User: The target is the C-type lectin domain of human C-type lectin domain family 2 member A.

Target sequence: VRDKCFYFSDDTRNWTASKIFCSLQKAELAQIDTQEDMEFLKRYAGTDMHWIGLSRKQGDSWKWTNGTTFNGWFEIIGNGSFAFLSADGVHSSRGFIDIKWICSKPKYFL

Starting minibinder: PSYSDMTEEEFLKEFERVVEKYKKRKGAKLIFANFRRTIEAHAKNFDQERFAEQLEDIEDILQ

In silico complex, binder last:
């Protein structure tokens, strides 16, 4: 969290539209790299569901939107192809539901 | 069942049946409130195919 800025949307969109929004802001859908990030995002998100930057093709490993393969350090519940953060953890769905989203980008470039 | 083959009226009735079926699931109340708001915002341009996909996604999440 210290080396990243997170943006929490007020609006709702499907996963693909959320990804496009983050890209237009020179960010990515949220990349969660540490337990500290996870705990911060859960606390700030409250009871709302938010899209995050994990997706997979059917049968494939999860990948972050920047192309990096997810190493599996947290569980993603469900059989969907697009991940979202809920109060009780990370879940997955088909990516169509309109929910809030989180963008992330590095806090500094020095 | 294919929600995309329904008329708008049939879809809205089926949506209410889904609401009743899953109303006790964790997080269901917020999901359904959000979806109702989305449908209402597009009342004049009801997008049957989009809403069908969303309802299917909702059921997958709540099952």
């Amino acid at each position: 969290v210290r080396d990243k800025c997170f943006y929490f949307s007020d609006d709702t969109r499907n996963w693909t539209a959320s990804k496009i929004f983050c890209s237009l802001q020179k960010a990515e859908l949220a990349q969660i790299d540490t337990q500290e990030d996870m705990e911060f995002l859960k606390r700030y998100a409250g009871t709302d569901m938010h899209w995050i930057g994990l997706s997979r093709k059917q049968g494939d490993s999860w990948k972050w939107t920047n192309g990096t393969t997810f190493n599996g350090w947290f569980e993603i519940i469900g059989n969907g192809s697009f991940a979202f953060l809920s109060a009780d953890g990370v879940h997955s769905s088909r990516g169509f539901i309109d929910i809030k989203w989180i963008c992330s980008k590095p806090k500094y470039f020095l | 069942p294919s929600y995309s083959d329904m008329t708008e009226e049939e879809f809205l009735k089926e949506f209410e049946r889904v609401v009743e079926k899953y109303k006790k699931r964790k997080g269901a109340k917020l999901i359904f409130a959000n979806f109702r708001r989305t449908i209402e915002a597009h009342a004049k341009n009801f997008d049957q195919e989009r809403f069908a996909e969303q309802l299917e996604d909702i059921e997958d999440i709540l099952q």

All structures and binding effects here are predictions from computer-modelled interfaces, not measurements.

What does the binder mutation S2N do?

Advisor: The design ranks about level with the starting sequence, which remains the template for further mutations. Position 2 lies in a loop, where neither serine nor asparagine keeps a steady contact with the target.

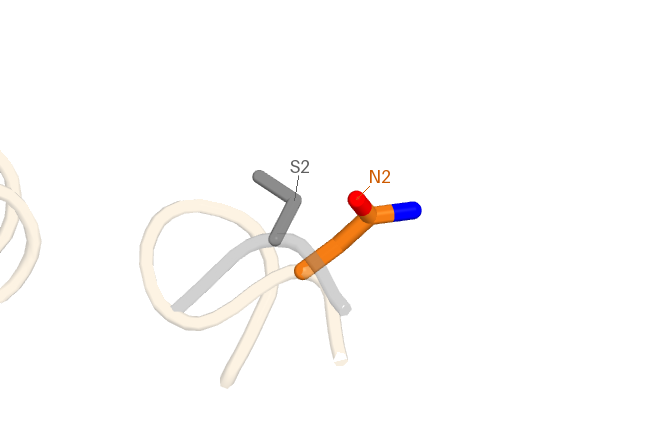
S2N, with the old side chain gray and the new one orange; target residues, blue in close-ups, are too distant to appear here. In every panel, a dashed line is a polar contact in that particular model; a bond that most other predictions lack is treated as absent in the text.

User: What about D60G, in helix 3?

Advisor: Predicted affinity decreases sharply, so D60 stays. The aspartate forms a salt bridge with the target's R94, whereas the glycine design cannot be placed reliably on the target. Losing the charge may matter, and flexible glycine may also destabilize the helix.

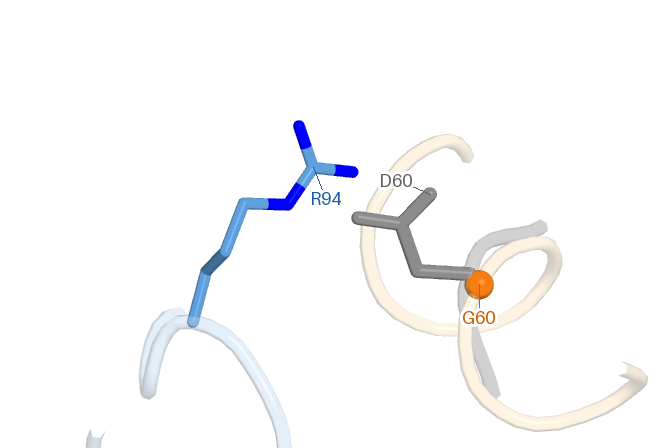
D60G beside the target's R94.

User: How does L30N fare in helix 2?

Advisor: It scores slightly above the template and takes its place. Leucine only grazes the target's T47 and D48, while asparagine hydrogen-bonds to the backbone of T47. A small amide plausibly suits this polar patch. Elsewhere, the binder's N34 gains a hydrogen bond to the backbone of target D98.

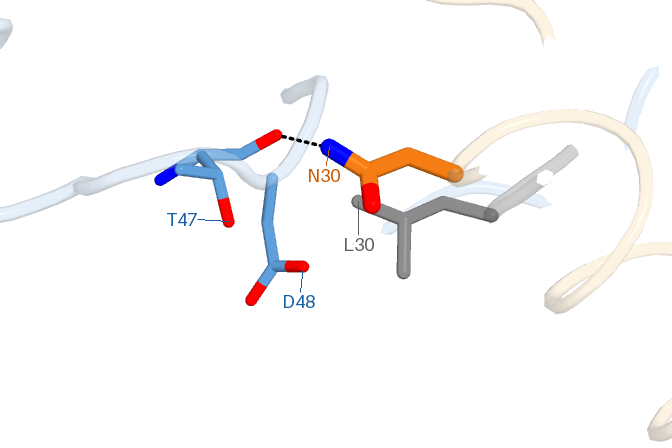
L30N with the target's T47 and D48.

User: And T38N, farther along that helix?

Advisor: Predicted affinity increases, and T38N joins L30N in the template. Threonine makes only glancing contact with the target's T12 and D98. Asparagine hydrogen-bonds to T12 and the D98 backbone, so its longer reach may help it link separate parts of the target. The binder's Q54 also trades a hydrogen bond to the backbone of target F96 for one to that of D98.

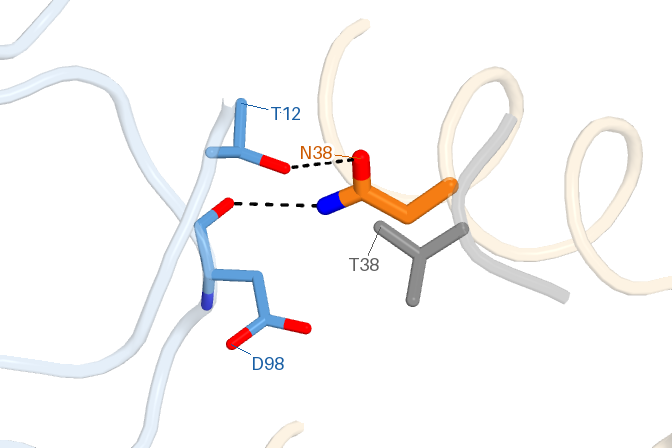
T38N with the target's T12 and D98.

User: What happens with R50Y and D57S together in helix 3?

Advisor: The design ranks far lower, and neither mutation is kept. Tyrosine still touches and hydrogen-bonds to the target's D98, but cannot form arginine's salt bridge with it. The binder's D57 hydrogen-bonds to target S93 and the backbone of R94, G95, F96 and I97; serine merely rests against I97.

A carboxylate is well suited to gathering a loop's backbone NH groups, so losing that network is a likely cause, though the pair leaves each mutation's share unknown.

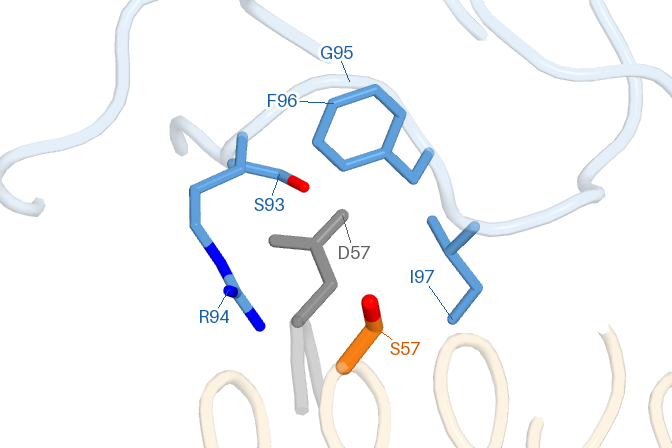
D57S with the target's S93, R94, G95, F96 and I97.

User: How about K26W, in a loop, with I61V in helix 3?

Advisor: Together they are predicted to be very harmful, so the template stands. Tryptophan gives up lysine's salt bridge to target D88, instead hydrogen-bonding to S86 and touching A87. Valine keeps isoleucine's contacts with the target's F84 and S93 but no longer reaches I97. The lost charge pair, the reduced nonpolar contact or both could be responsible.

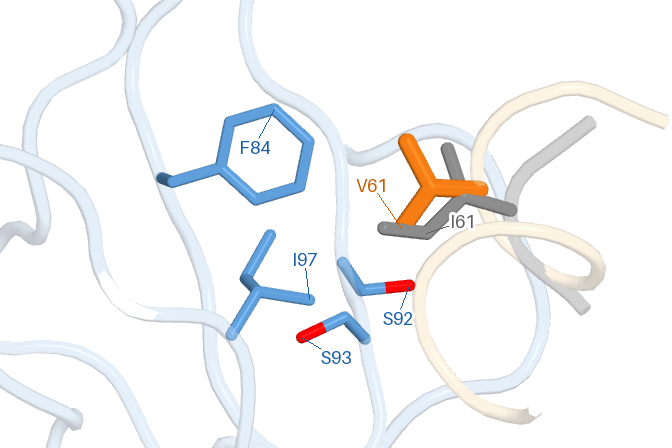
I61V with the target's F84, S92, S93 and I97.

User: What does N30R do?

Advisor: Predicted affinity is about unchanged, and N30 stays. In this template, the asparagine only brushes the target's T47 and M49. Arginine lies against T47 and hydrogen-bonds to its side chain and backbone, but the binder's N34 loses contact with M49, and its Q54 loses the bond to the target's D98 backbone. These gains and losses may cancel.

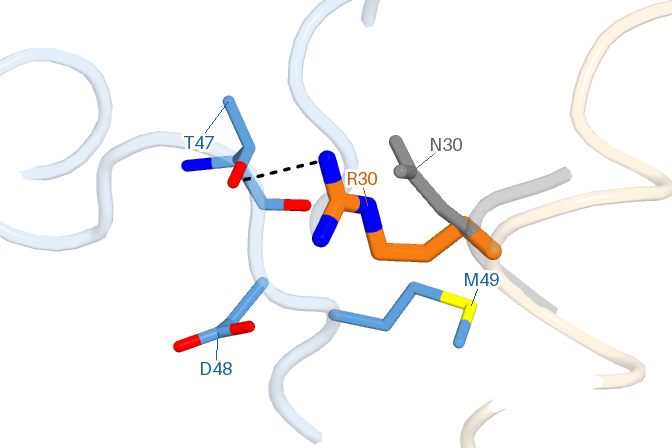
N30R with the target's T47, D48 and M49.

User: And N38S?

Advisor: This design scores far below the template and is dropped. Asparagine's hydrogen bonds to target T12 and the D98 backbone give way to a serine bond with the D98 side chain. Serine may be too small to fill the space. The salt bridge from binder K26 to target D88 also disappears, so the cost may not be purely local.

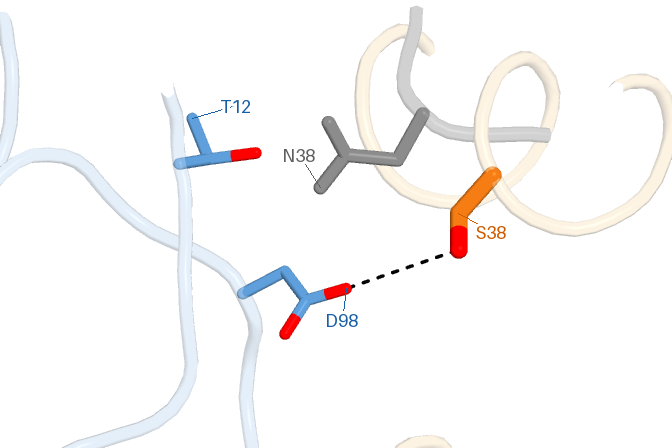
N38S with the target's T12 and D98.

User: What comes of pairing N34L in helix 2 with Q54F in helix 3?

Advisor: Predicted affinity is much lower, and the pair is discarded. Leucine keeps asparagine's contact with target M49 and adds I99, but loses the hydrogen bond to the D98 backbone. Phenylalanine sits against the target's F96 and I97, without glutamine's hydrogen bonds to D98. The binder also shifts on the target. Stripping polar partners from D98 is a plausible cause, but this design cannot separate the mutations.

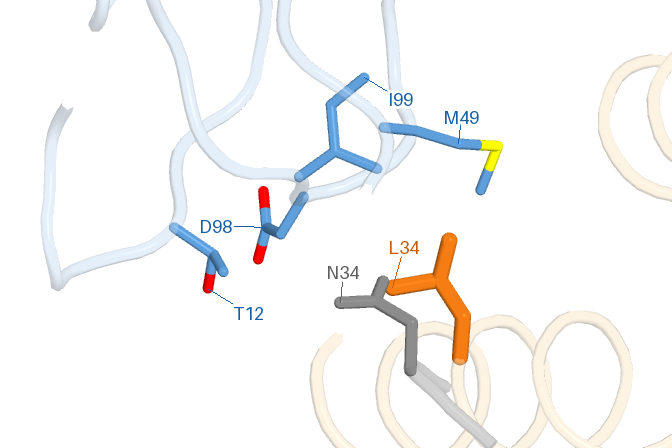
N34L with the target's T12, M49, D98 and I99.

User: What about the helix 3 neighbours D57I and I58R?

Advisor: They rank far lower and are not carried forward. In the template, D57 hydrogen-bonds along the target's S93 to I97 stretch, and I58 leans on target I97. The mutated binder has no dependable placement, so its contacts are uncertain. Chemically, an isoleucine side chain cannot replace those hydrogen bonds, and arginine brings a charge to a nonpolar contact; either could be costly.

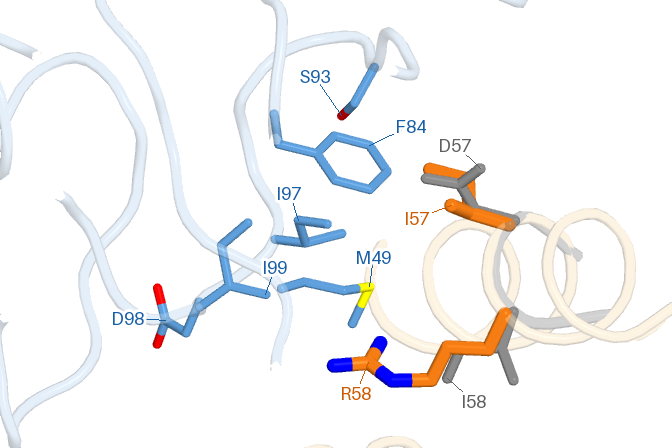
D57I and I58R, with the old binder overlaid on the new pose, among the target's M49, F84, S93, I97, D98 and I99.

User: And Q54F by itself?

Advisor: Alone, it is predicted to be very harmful, so Q54 stays. Glutamine hydrogen-bonds to both the side chain and backbone of target D98, while phenylalanine offers only packing against F96 and I97. The binder again shifts, and its K26 loses target D88. Q54F is thus enough for a large drop without N34L, probably because a bulky ring cannot stand in for the amide.

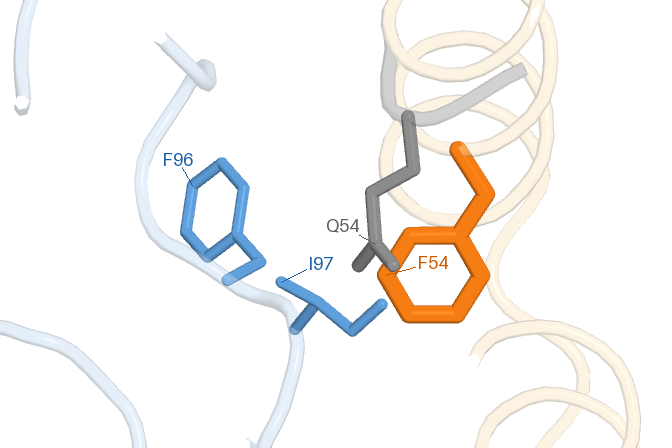
Q54F, with the old binder overlaid on the new pose, beside the target's F96 and I97.

User: How do E53F and I61V fare together in helix 3?

Advisor: Predicted affinity decreases, leaving the template as it is. Position 53 contacts the target's F96 as either glutamate or phenylalanine, so the ring gains no new partner. Valine retains target F84 but loses S93 and I97. Both designs containing I61V rank lower, which suggests that isoleucine's extra carbon is useful, although neither isolates it.

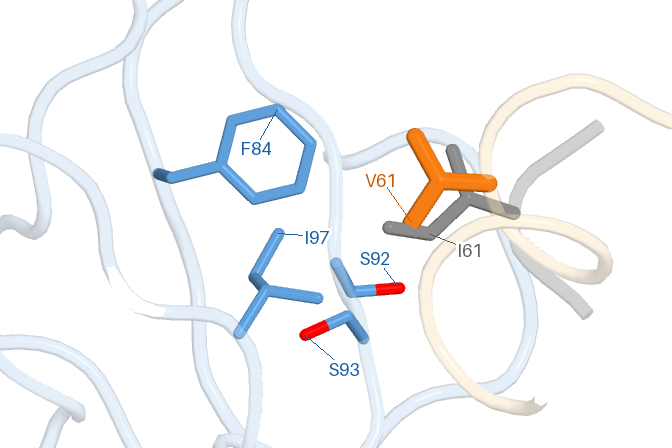
I61V near the target's F84, S92, S93 and I97.

User: What does D60E do?

Advisor: It is predicted to be harmless, with no clear gain, so the template keeps D60. Glutamate preserves the salt bridge to target R94. Set beside the glycine result, this suggests that an acidic side chain suits the position and its exact length matters little.

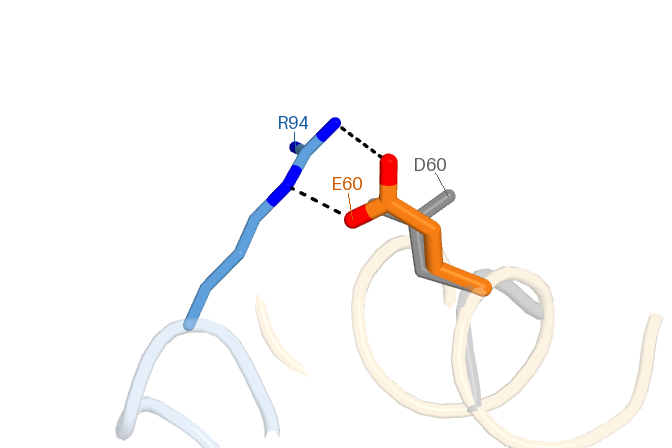
D60E beside the target's R94.

User: What about E8K in helix 1 with K24D in a loop?

Advisor: The design ranks higher and becomes the template, carrying both mutations. Neither position has a lasting contact with the target before or after. Elsewhere, the binder's Q54 now touches target F96 and hydrogen-bonds to its backbone instead of that of D98. The contacts do not clearly explain the gain, and neither charge reversal can be credited alone.

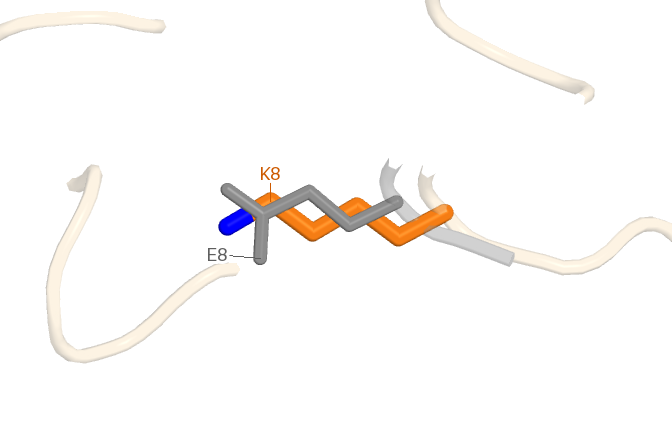
E8K, with no target residue near enough to be drawn.

User: What if N38T restores the original threonine?

Advisor: It scores about the same as the template, which retains N38. Threonine rests against target D98 without asparagine's hydrogen bonds to T12 and the D98 backbone. Those bonds therefore seem dispensable here, and the earlier advantage of asparagine may depend on the rest of the sequence.

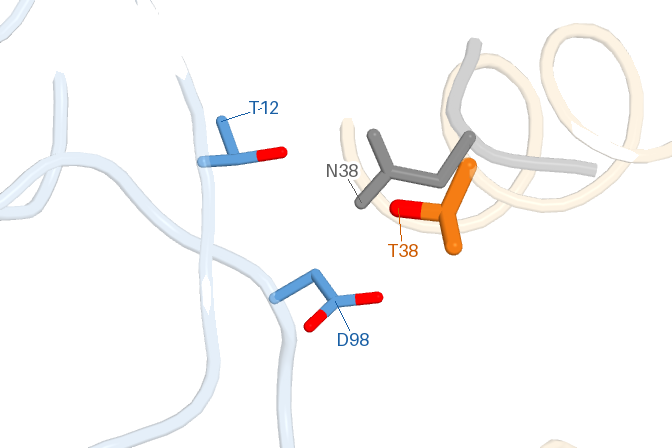
N38T with the target's T12 and D98.

User: How does N34L do alongside I58L?

Advisor: Predicted affinity is far lower, and both are left out. At position 34, leucine touches target I99 but gives up M49 and the hydrogen bond to the D98 backbone. At position 58, leucine contacts target I97 just as isoleucine does. The binder's K26 and N38 also lose their links to target D88 and T12, respectively. Losing the N34 amide is a reasonable suspect, but the altered shape at 58 could contribute.

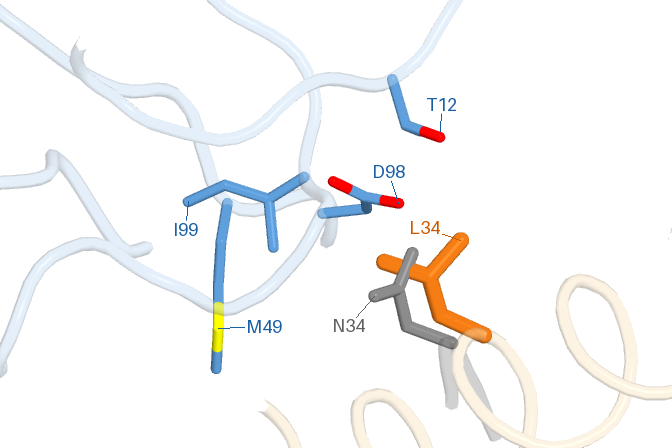
N34L near the target's T12, M49, D98 and I99.

User: And N30F?

Advisor: That design scores below the template, so N30 stays. Asparagine here hydrogen-bonds to the backbone of target T47, while phenylalanine only lies against that residue. The binder's Q54 also loses its contacts with target F96. With asparagine and arginine about level, leucine slightly behind and phenylalanine behind, position 30 appears to prefer a hydrogen-bond donor.

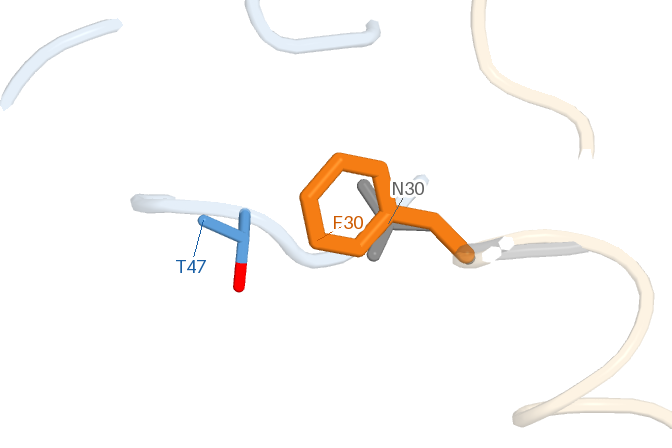
N30F beside the target's T47.

User: Which design ranks highest overall?

Advisor: The one carrying E8K, K24D, L30N and T38N. Its predicted affinity is far higher than that of the starting binder, and its interface is modelled with confidence.

Final sequence: PSYSDMTKEEFLKEFERVVEKYKDRKGAKNIFANFRRNIEAHAKNFDQERFAEQLEDIEDILQ

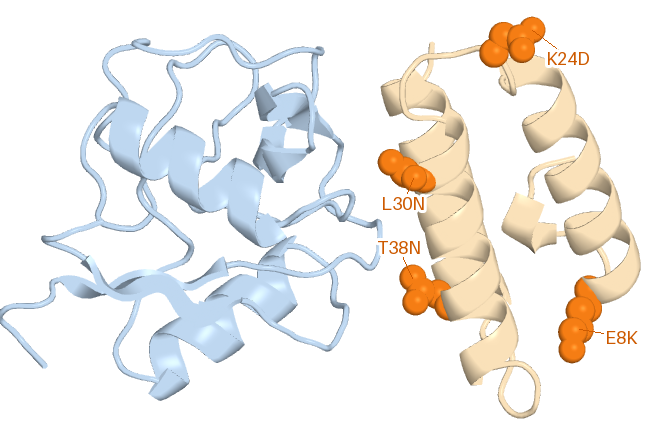
The whole final complex, with the target pale blue, the binder pale orange and side chains that differ from the start as orange spheres.

User: What does this target want from a binder?

Advisor: The predictions favor a polar grip on the target's S93 to D98 stretch. On the binder, that means aspartate at 57 for the loop backbone, glutamine at 54 for D98, and either acidic residue at 60 for R94. The binder's E56 and R50 add salt bridges to target R94 and D98, and its K26 pairs with target D88. Beside these, binder I58 and I61 cover target I97, with I61 also reaching F84, while binder I31 and E53 meet target M49 and F96, respectively.

On helix 2, the predictions favor a hydrogen-bond donor at 30 and asparagine at 34 and 38, though threonine does about as well at 38 in the final sequence. K8 and D24 are favored as a pair, for no clear structural reason.

They argue against glycine at 60, serine at 38 and phenylalanine at 30 or 54. Replacing N34 or D57, or shortening I61, also looks risky, though that evidence comes only from paired mutations. Above all, the predictions favor keeping hydrogen bonds to the target's loops over trading them for hydrophobic bulk.